The target was the bacterial 16S rRNA (guanine(966)-N(2))-methyltransferase RsmD.

Target sequence: MRITGGQLCGRRVEVPDGVIRPAMDRMRESVFAILGDLTGKSFLDIFSGSGIIALEAASRGANPVDAVEMDPLKRKTLIKNVSISPVKINCHFMSAELFVKRAKKPFDYIFCDPPFPYRFKQQLAASISQSKLVIDGSVVLLHRPREDQFPTTLEQLHLIDRREYGRSIVDFYRFEQ

Starting minibinder: SPKKEALEYLEKNKAEKHKEKIEILKTLPVTKENYKKSTEAMVPIEEDLSKEGKGDLVEYLLN

The two are predicted to dock like this:
């Protein structure tokens, strides 16, 4: 995988376990083109995996940047990959559920890329909406299979954009107080 | 199964502190309908396990 823009454009990151997900570079390039310059913005990467989403954000000026990953098999790869960032990426090795429950500060952007078999995507988005992770104008991005059905409104999250990348979708929800 | 093994570990090693929460997780499968109750029980257990480097055991409880 390669970072698609910003200060780290073209830098390679290690792919955990050698699984290649088609169209990931196109999805990341498109998503971050929509978000634009992230200078002065906070960014949270939930289900970070390799850390590539957190790196894309940091590469485009986001600070602080936080990454959440539960899987201990991904920990070394995540730490190694994010070390190339010009700003410190704060890694949290815990479940998404624990991180959301412990949240003390909001983020401007929250990216959620759960494994496609993860069954509780809407419930997790609802708990994010009820947490201190969001303030008025926060944007929650959810990457999902197109077969998963998501509403245009989920509590205080309102769909503002939906982009298709092959068989997957990224939903952009704005939190409104 | 990995979920059964995780629950057995919790019963043997964490029952004194988390007895009621472990019973919730044993008796209620994690579903869309009980997600909130199940994760509220799971969170304090995960915090305790993380002190020992075993926080990832709760992943099996979500499956």
């Amino acid at each position: 995988m390669r970072i698609t823009g910003g200060q780290l454009c073209g830098r390679r990151v290690e792919v955990p376990d050698g699984v290649i997900r088609p169209a990931m570079d196109r999805m990341r390039e498109s998503v971050f083109a929509i978000l634009g310059d992230l200078t002065g913005k906070s960014f949270l990467d939930i289900f970070s995996g390799s850390g590539i989403i957190a790196l894309e954000a940091a590469s485009r000026g986001a600070n602080p940047v936080d990454a959440v990953e539960m899987d201990p098999l991904k920990r070394k790869t995540l730490i190694k990959n994010v070390s190339i960032s010009p700003v410190k990426i704060n890694c949290h090795f815990m479940s998404a559920e624990l991180f959301v429950k412990r949240a003390k500060k909001p983020f401007d952007y929250i990216f959620c890329d759960p494994p496609f078999p993860y069954r509780f995507k809407q419930q997790l988005a609802a708990s994010i909406s009820q947490s201190k992770l969001v303030i008025d104008g926060s944007v929650v991005l959810l990457h999902r299979p197109r077969e998963d059905q998501f509403p245009t409104t989920l509590e205080q999250l309102h769909l503002i954009d939906r982009r298709e990348y092959g068989r997957s979708i990224v939903d952009f929800y704005r939190f409104e107080q | 199964s990995p979920k059964k093994e995780a629950l057995e570990y919790l019963e043997k090693n964490k029952a004194e502190k988390h007895k009621e929460k472990i019973e919730i997780l044993k008796t209620l499968p994690v579903t869309k309908e009980n997600y909130k109750k199940s994760t509220e029980a799971m969170v304090p257990i995960e915090e305790d396990l993380s002190k020992e480097g075993k926080g990832d055991l709760v992943e099996y409880l979500l499956n």

Every structure and outcome here was computed, and none was checked by experiment.

The first variant carried V43N, exchanging a hydrophobic side chain for a polar amide in the binder's second helix. The parent, meaning the best design so far, had no reliable placement on the target, so V43 had no known partners. Predicted engagement of the target waned. The variant could not be placed reliably either, which left no contacts to explain the result, and it was discarded.

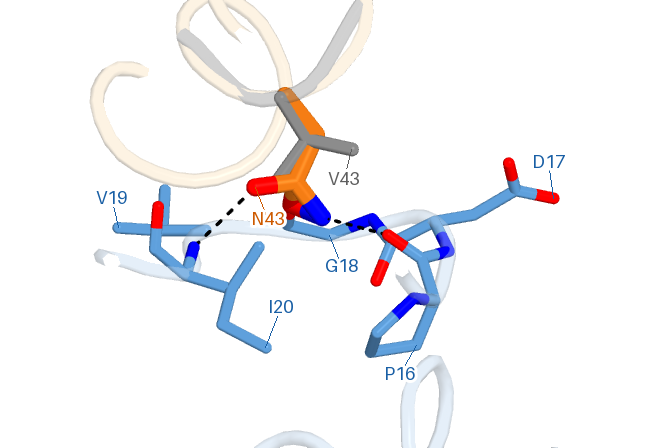
V43N near target residues P16, D17, G18, V19 and I20, with the old binder laid onto the new pose, the old side chain gray, the new one orange and the target's residues blue. Only one of the repeated predictions is pictured each time, with dashes for its possible hydrogen bonds; the discussion ignores those that don't recur across predictions.

D56Y replaced an acid in the binder's third helix, also without assignable contacts, with an aromatic ring. After this substitution, the predicted affinity was lower. The binding mode remained uncertain, and the parent stayed.

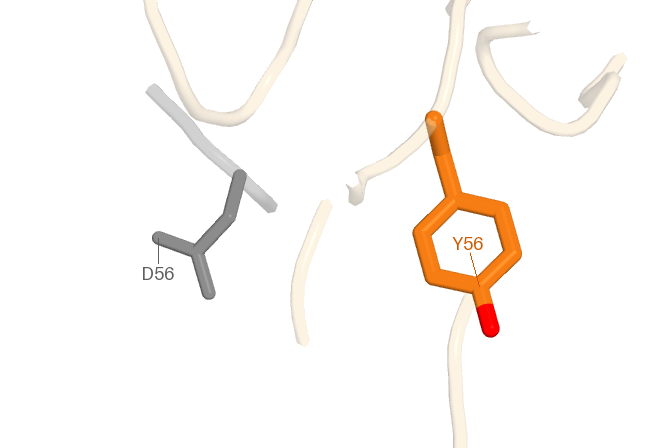
D56Y, with the old binder laid onto the new pose and no target residue close enough to draw.

E47V removed a negative charge from the second helix, where the glutamate's partners were unknown. It appeared to impair modelled binding and was dropped. Valine favors helices less than glutamate does, but no dependable complex was available to suggest a cause.

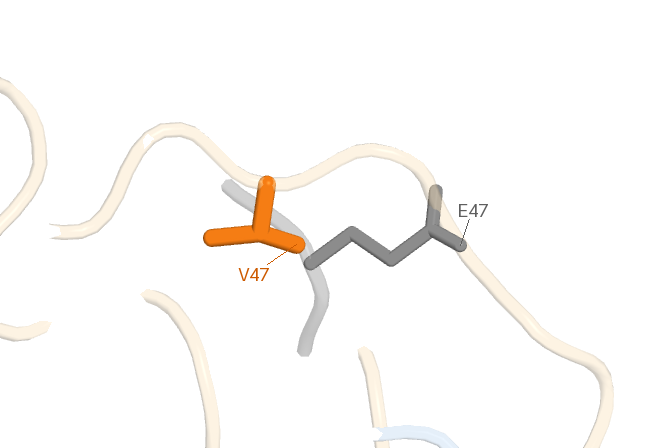
E47V, with the old binder overlaid on the new pose and no target residue within drawing range.

The next variant combined K32G and E46Q in the second helix with L62N in the third, all at positions with undefined contacts. If tested, it would be expected to come out behind the parent, which was retained. No convincing pose emerged, and the loss could not be assigned to any one substitution.

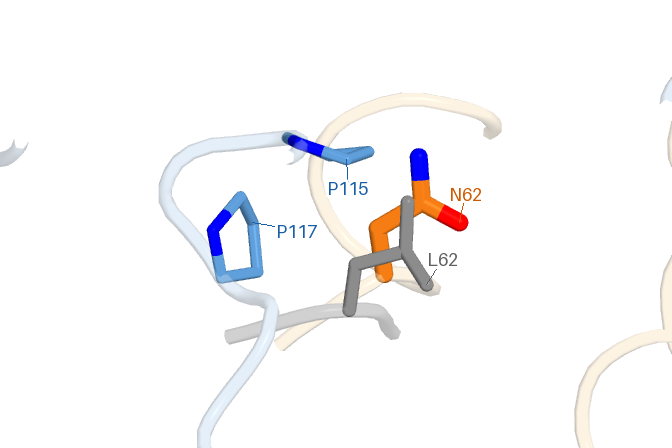
L62N near target residues P115 and P117, with the old binder laid onto the new pose.

T31I made a residue in the loop before the second helix more hydrophobic, at a site with no established partner. Computed engagement weakened, so T31 was kept. The variant's placement was too uncertain to show why.

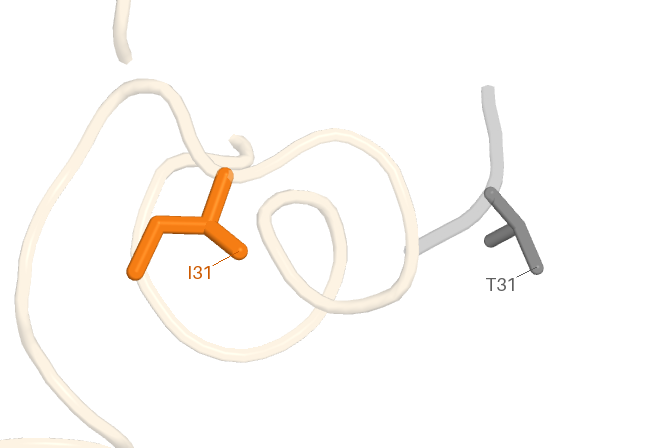
T31I, with the old binder laid onto the new pose and no target residue near enough to show.

E46D shortened a second-helix acid by a methylene group while preserving its charge. What E46 touched could not be determined. The modelled affinity after the substitution was lower, again without a trustworthy pose to interpret, and the parent stood.

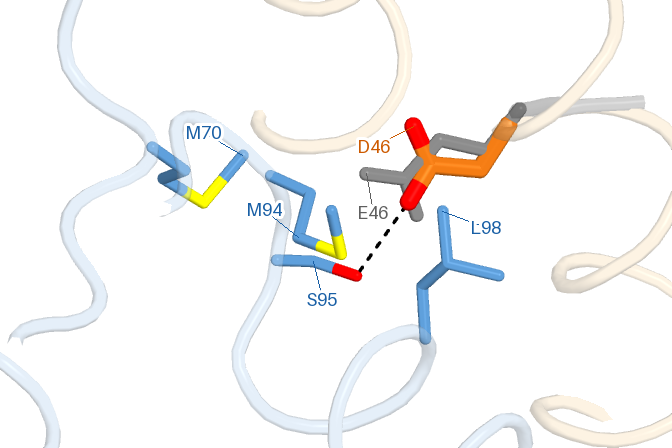
E46D with target residues M70, M94, S95 and L98.

E40L swapped another second-helix glutamate of unknown contacts for a hydrophobic residue. It appeared to hinder predicted binding and was set aside. Leucine suits a helix well, but the binder still had no settled site on the target.

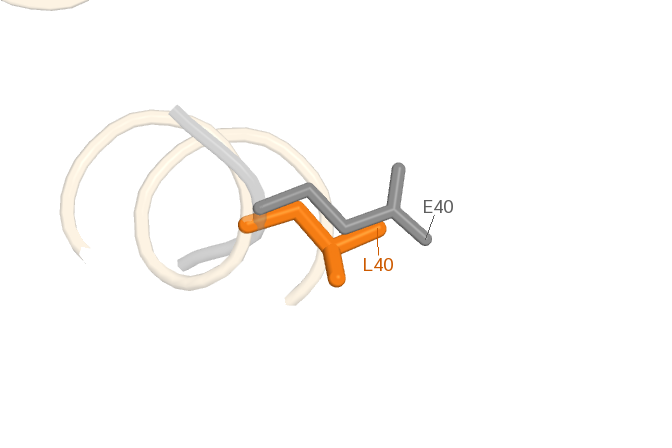
E40L, with the old binder overlaid on the new pose and no target residue close enough to draw.

E46I in the second helix came together with G55Y and E59F in the third, putting bulky side chains at positions without known partners. In a test, this variant would be expected to trail the parent, so it was not kept. The added hydrophobic surface produced no reliable pose, and the individual effects could not be separated.

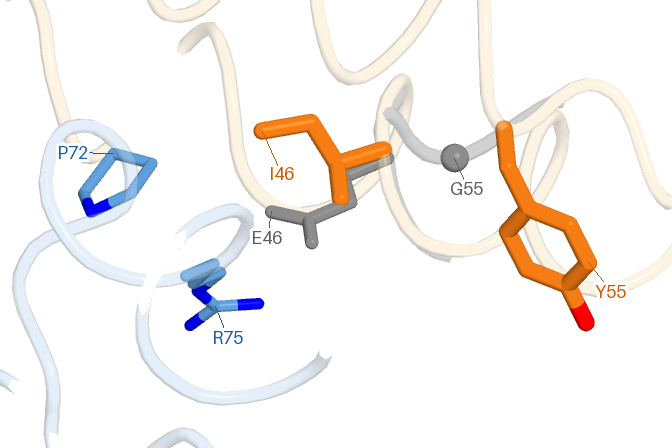
E46I and G55Y with target residues P72 and R75, the old binder laid onto the new pose.

Another variant joined S38F and S50E in the second helix with N63F at the binder's C-terminus. None of the small polar residues being replaced had defined contacts. Predicted engagement intensified greatly, and this variant became the parent.

The binder now had a credible pose. Its E50 formed a salt bridge with the target's R102, and its F63 packed against P117 and Y118 in a target loop, while F38 made no consistent contact. An acid facing an arginine and an aromatic ring resting on proline and tyrosine are both favorable pairings, and they may have anchored the binder at separate points. The substitutions arrived together, however, so none could take the credit alone, and an indirect contribution from F38 remained possible.

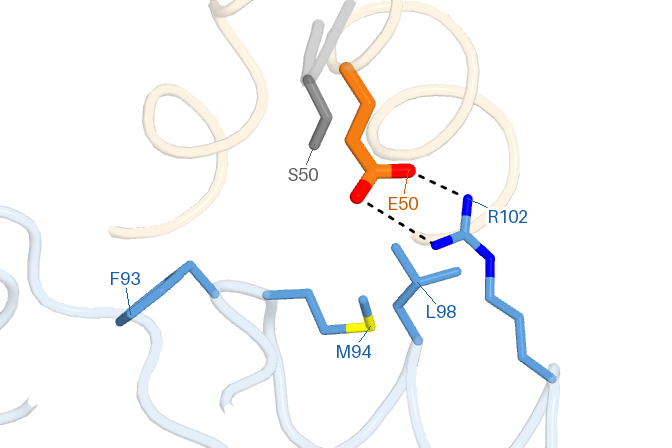
S50E with target residues F93, M94, L98 and R102.

V58I added a methylene group to a third-helix valine that packed against the target's M70. After V58I, the predicted affinity was far lower. The reliable pose disappeared, and the valine was kept. The position may have had little room for a larger side chain, although no dependable structure showed a clash.

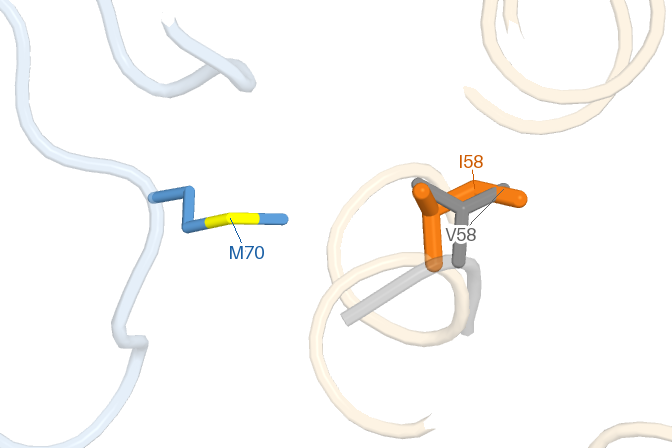
V58I beside the target's M70.

V43L enlarged a second-helix residue that lay against E97, L98 and K101 on a target helix. It appeared to impair computed binding and was rejected. Leucine touched the same target residues, and the binder's F63 gained contact with the target's P115. However, the binder's Y35 lost its hydrogen bond to the target's Y118, and the binder's T39 and E46 stopped packing against the target's E97 and S95, respectively. The longer side chain probably nudged the second helix out of position, showing how a substitution can preserve its own contacts while costing those of its neighbors.

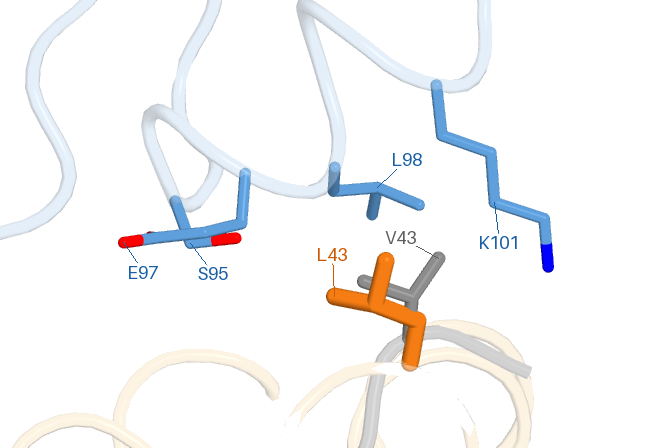
V43L with target residues S95, E97, L98 and K101.

E47F replaced a second-helix glutamate that packed against the target's L98 and formed a salt bridge with its R102. If tested, the variant would be expected to fall far behind the parent. It could no longer be placed with confidence and was discarded. Glutamate offered both a nonpolar stem for the leucine and a charged tip for the arginine. Phenylalanine could not supply that charge, and neither could the valine tried earlier, so the lost salt bridge was a plausible cause here, perhaps along with the ring's bulk.

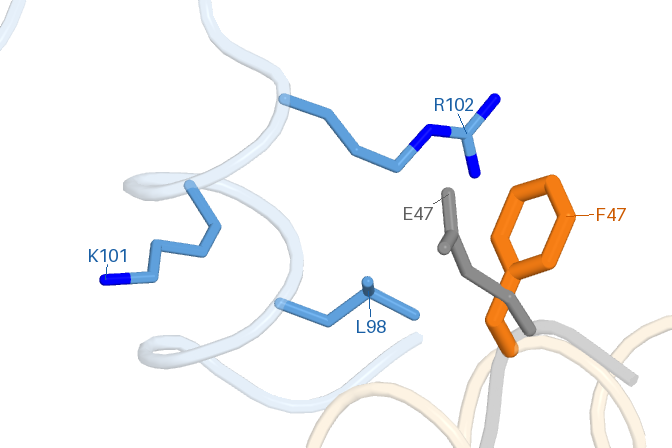
E47F with target residues L98, K101 and R102.

E59K reversed the charge of a third-helix residue that packed against the target's M70 and sat close to its similarly charged D71. Modelled engagement strengthened, and the variant became the parent. K59 preserved the packing on M70 and formed a salt bridge with D71, while the binder's F63 gained contact with the target's P115. The likely explanation was that lysine turned repulsion into attraction while still offering a long aliphatic stem to the methionine.

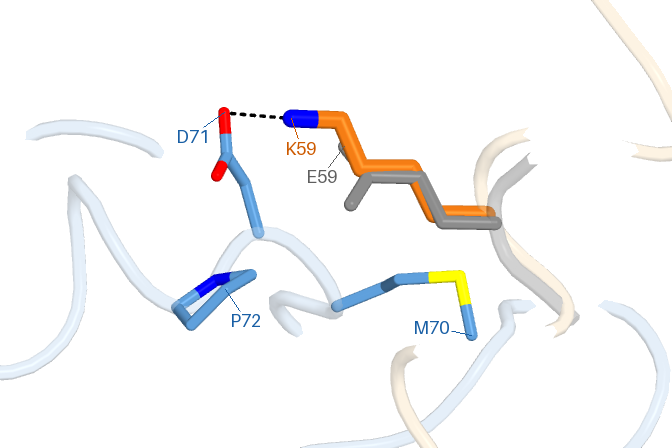
E59K with target residues M70, D71 and P72.

T39H put an imidazole ring in place of a small second-helix side chain that rested against the target's E97. After this change, the computed affinity was much lower. The pose became unreliable, and T39 was retained. Histidine can pair with a glutamate, but here it may have been too large for the space between the binder's helix and the target's.

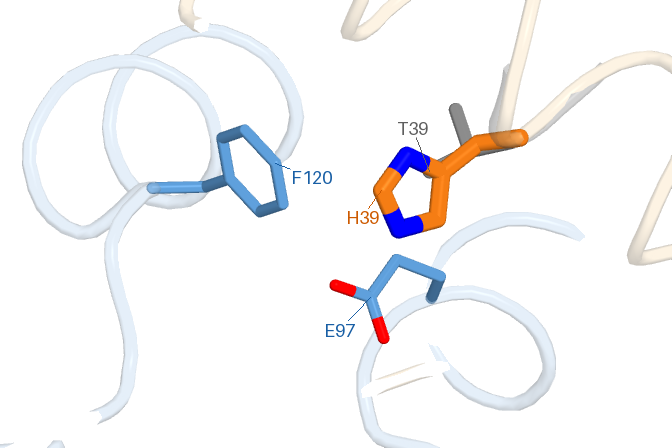
T39H with target residues E97 and F120.

S1N, T31P and F63I were introduced together, all outside the binder's helices. S1 had no consistent partner, T31 only grazed the target's F120, and F63 packed against the target's P115 and Y118. The combination appeared to impair predicted binding severely and was dropped. No dependable pose remained. Losing the flat ring at position 63 was a reasonable suspect, but proline could also have reshaped the loop at position 31, and the variant did not distinguish these causes.

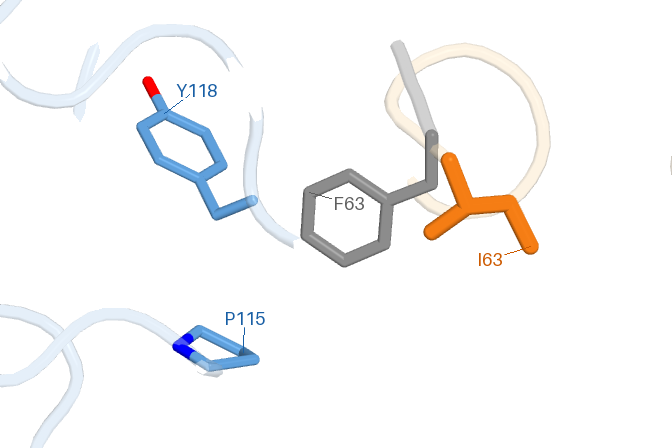
F63I with target residues P115 and Y118.

M42V and E46D in the second helix were combined with the terminal F63L. M42 lay against the target's E97, and F63 against its P115 and Y118. E46 hydrogen-bonded to the backbone and side chain of the target's S95 and packed against S95 and L98. If tested, this variant would be expected to finish well behind the parent, which stayed.

The binder again lost its defined placement. Each substitution shortened or shrank an interface residue, so the variant may simply have failed to reach its partners. Aspartate at position 46 had also fared worse on its own, though in a design without a reliable pose, and no single substitution could be blamed here.

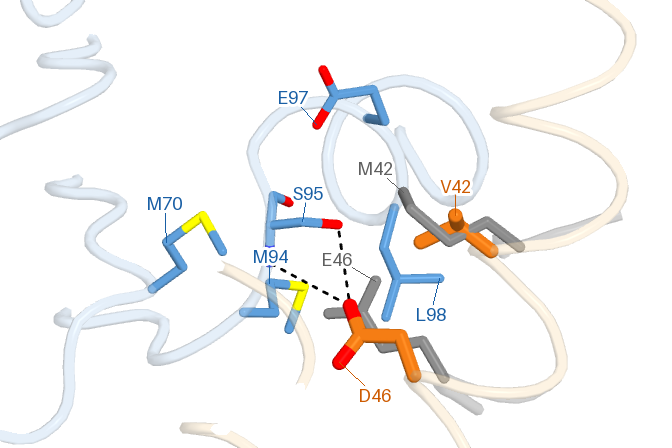
E46D and M42V with target residues M70, M94, S95, E97 and L98.

D56Y was tried again, now in a parent whose third-helix D56 packed against the target's P72. Predicted engagement intensified, and the substitution was carried forward. Y56 also packed against P72, while the binder's V58 lost contact with the target's M70. These contacts did not fully explain the gain. A tyrosine ring may have covered the proline better than aspartate did, and the change also removed a negative charge near the target's D71. Because the same substitution had fared worse in the starting design, its benefit seemed to depend on the rest of the interface being in place.

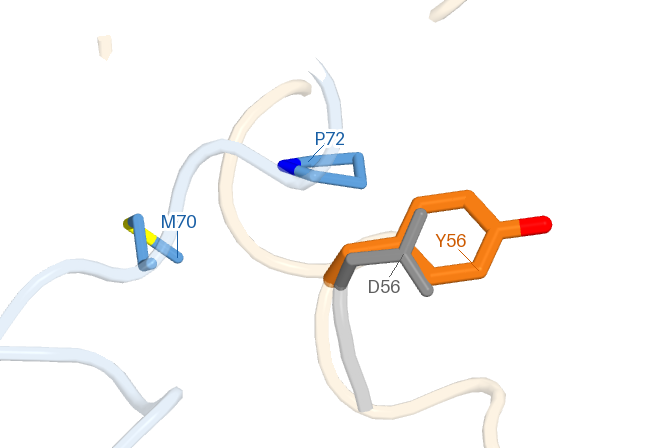
D56Y with target residues M70 and P72.

The best design overall carried S38F, S50E, D56Y, E59K and N63F. It had a confidently modelled interface and was predicted to bind far better than the starting design.

Final sequence: SPKKEALEYLEKNKAEKHKEKIEILKTLPVTKENYKKFTEAMVPIEEDLEKEGKGYLVKYLLF

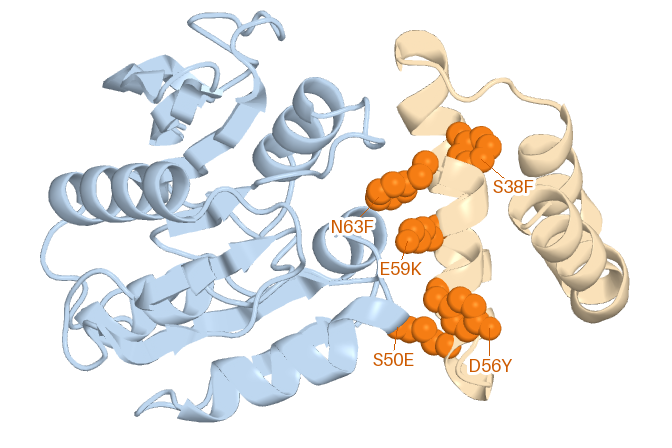
The whole final complex, with the target pale blue, the binder pale orange and the side chains that differ from the start shown as orange spheres.

Against this target, the predictions favored a binder whose second helix fitted closely along the target's E97, L98, K101 and R102. That meant compact side chains at binder positions 39 and 43, with M42 also resting against the target's E97. It also meant glutamates at binder position 46, to hydrogen-bond with the target's S95, and at positions 47 and 50, to pair with its R102. On the binder's third helix, the predictions favored lysine at position 59, facing the target's M70 and D71, and tyrosine at position 56 against its P72.

The target's loop from P115 to F120 was met mainly by aromatic and hydrophobic residues. The binder's F63 packed against the target's M70, P115, P117 and Y118, and every variant that replaced this phenylalanine fared far worse, though always alongside other substitutions. The binder's Y35 hydrogen-bonded to the target's E97 and Y118 and, with V30, K32 and L62, packed around the target's F120. Binder residues K32 and Y35 also reached the target's Q123, and V30 made a backbone hydrogen bond with its R119. These contacts were part of the model, but their individual importance was not isolated.

The predictions disfavored larger side chains at binder positions 39, 43 and 58, hydrophobic replacements for E47, and an acid at position 59. They also argued, less directly, against shortening E46 or giving up the ring of F63. Added bulk was favored only at particular positions, while matching the target's charges with long side chains suited both R102 and D71.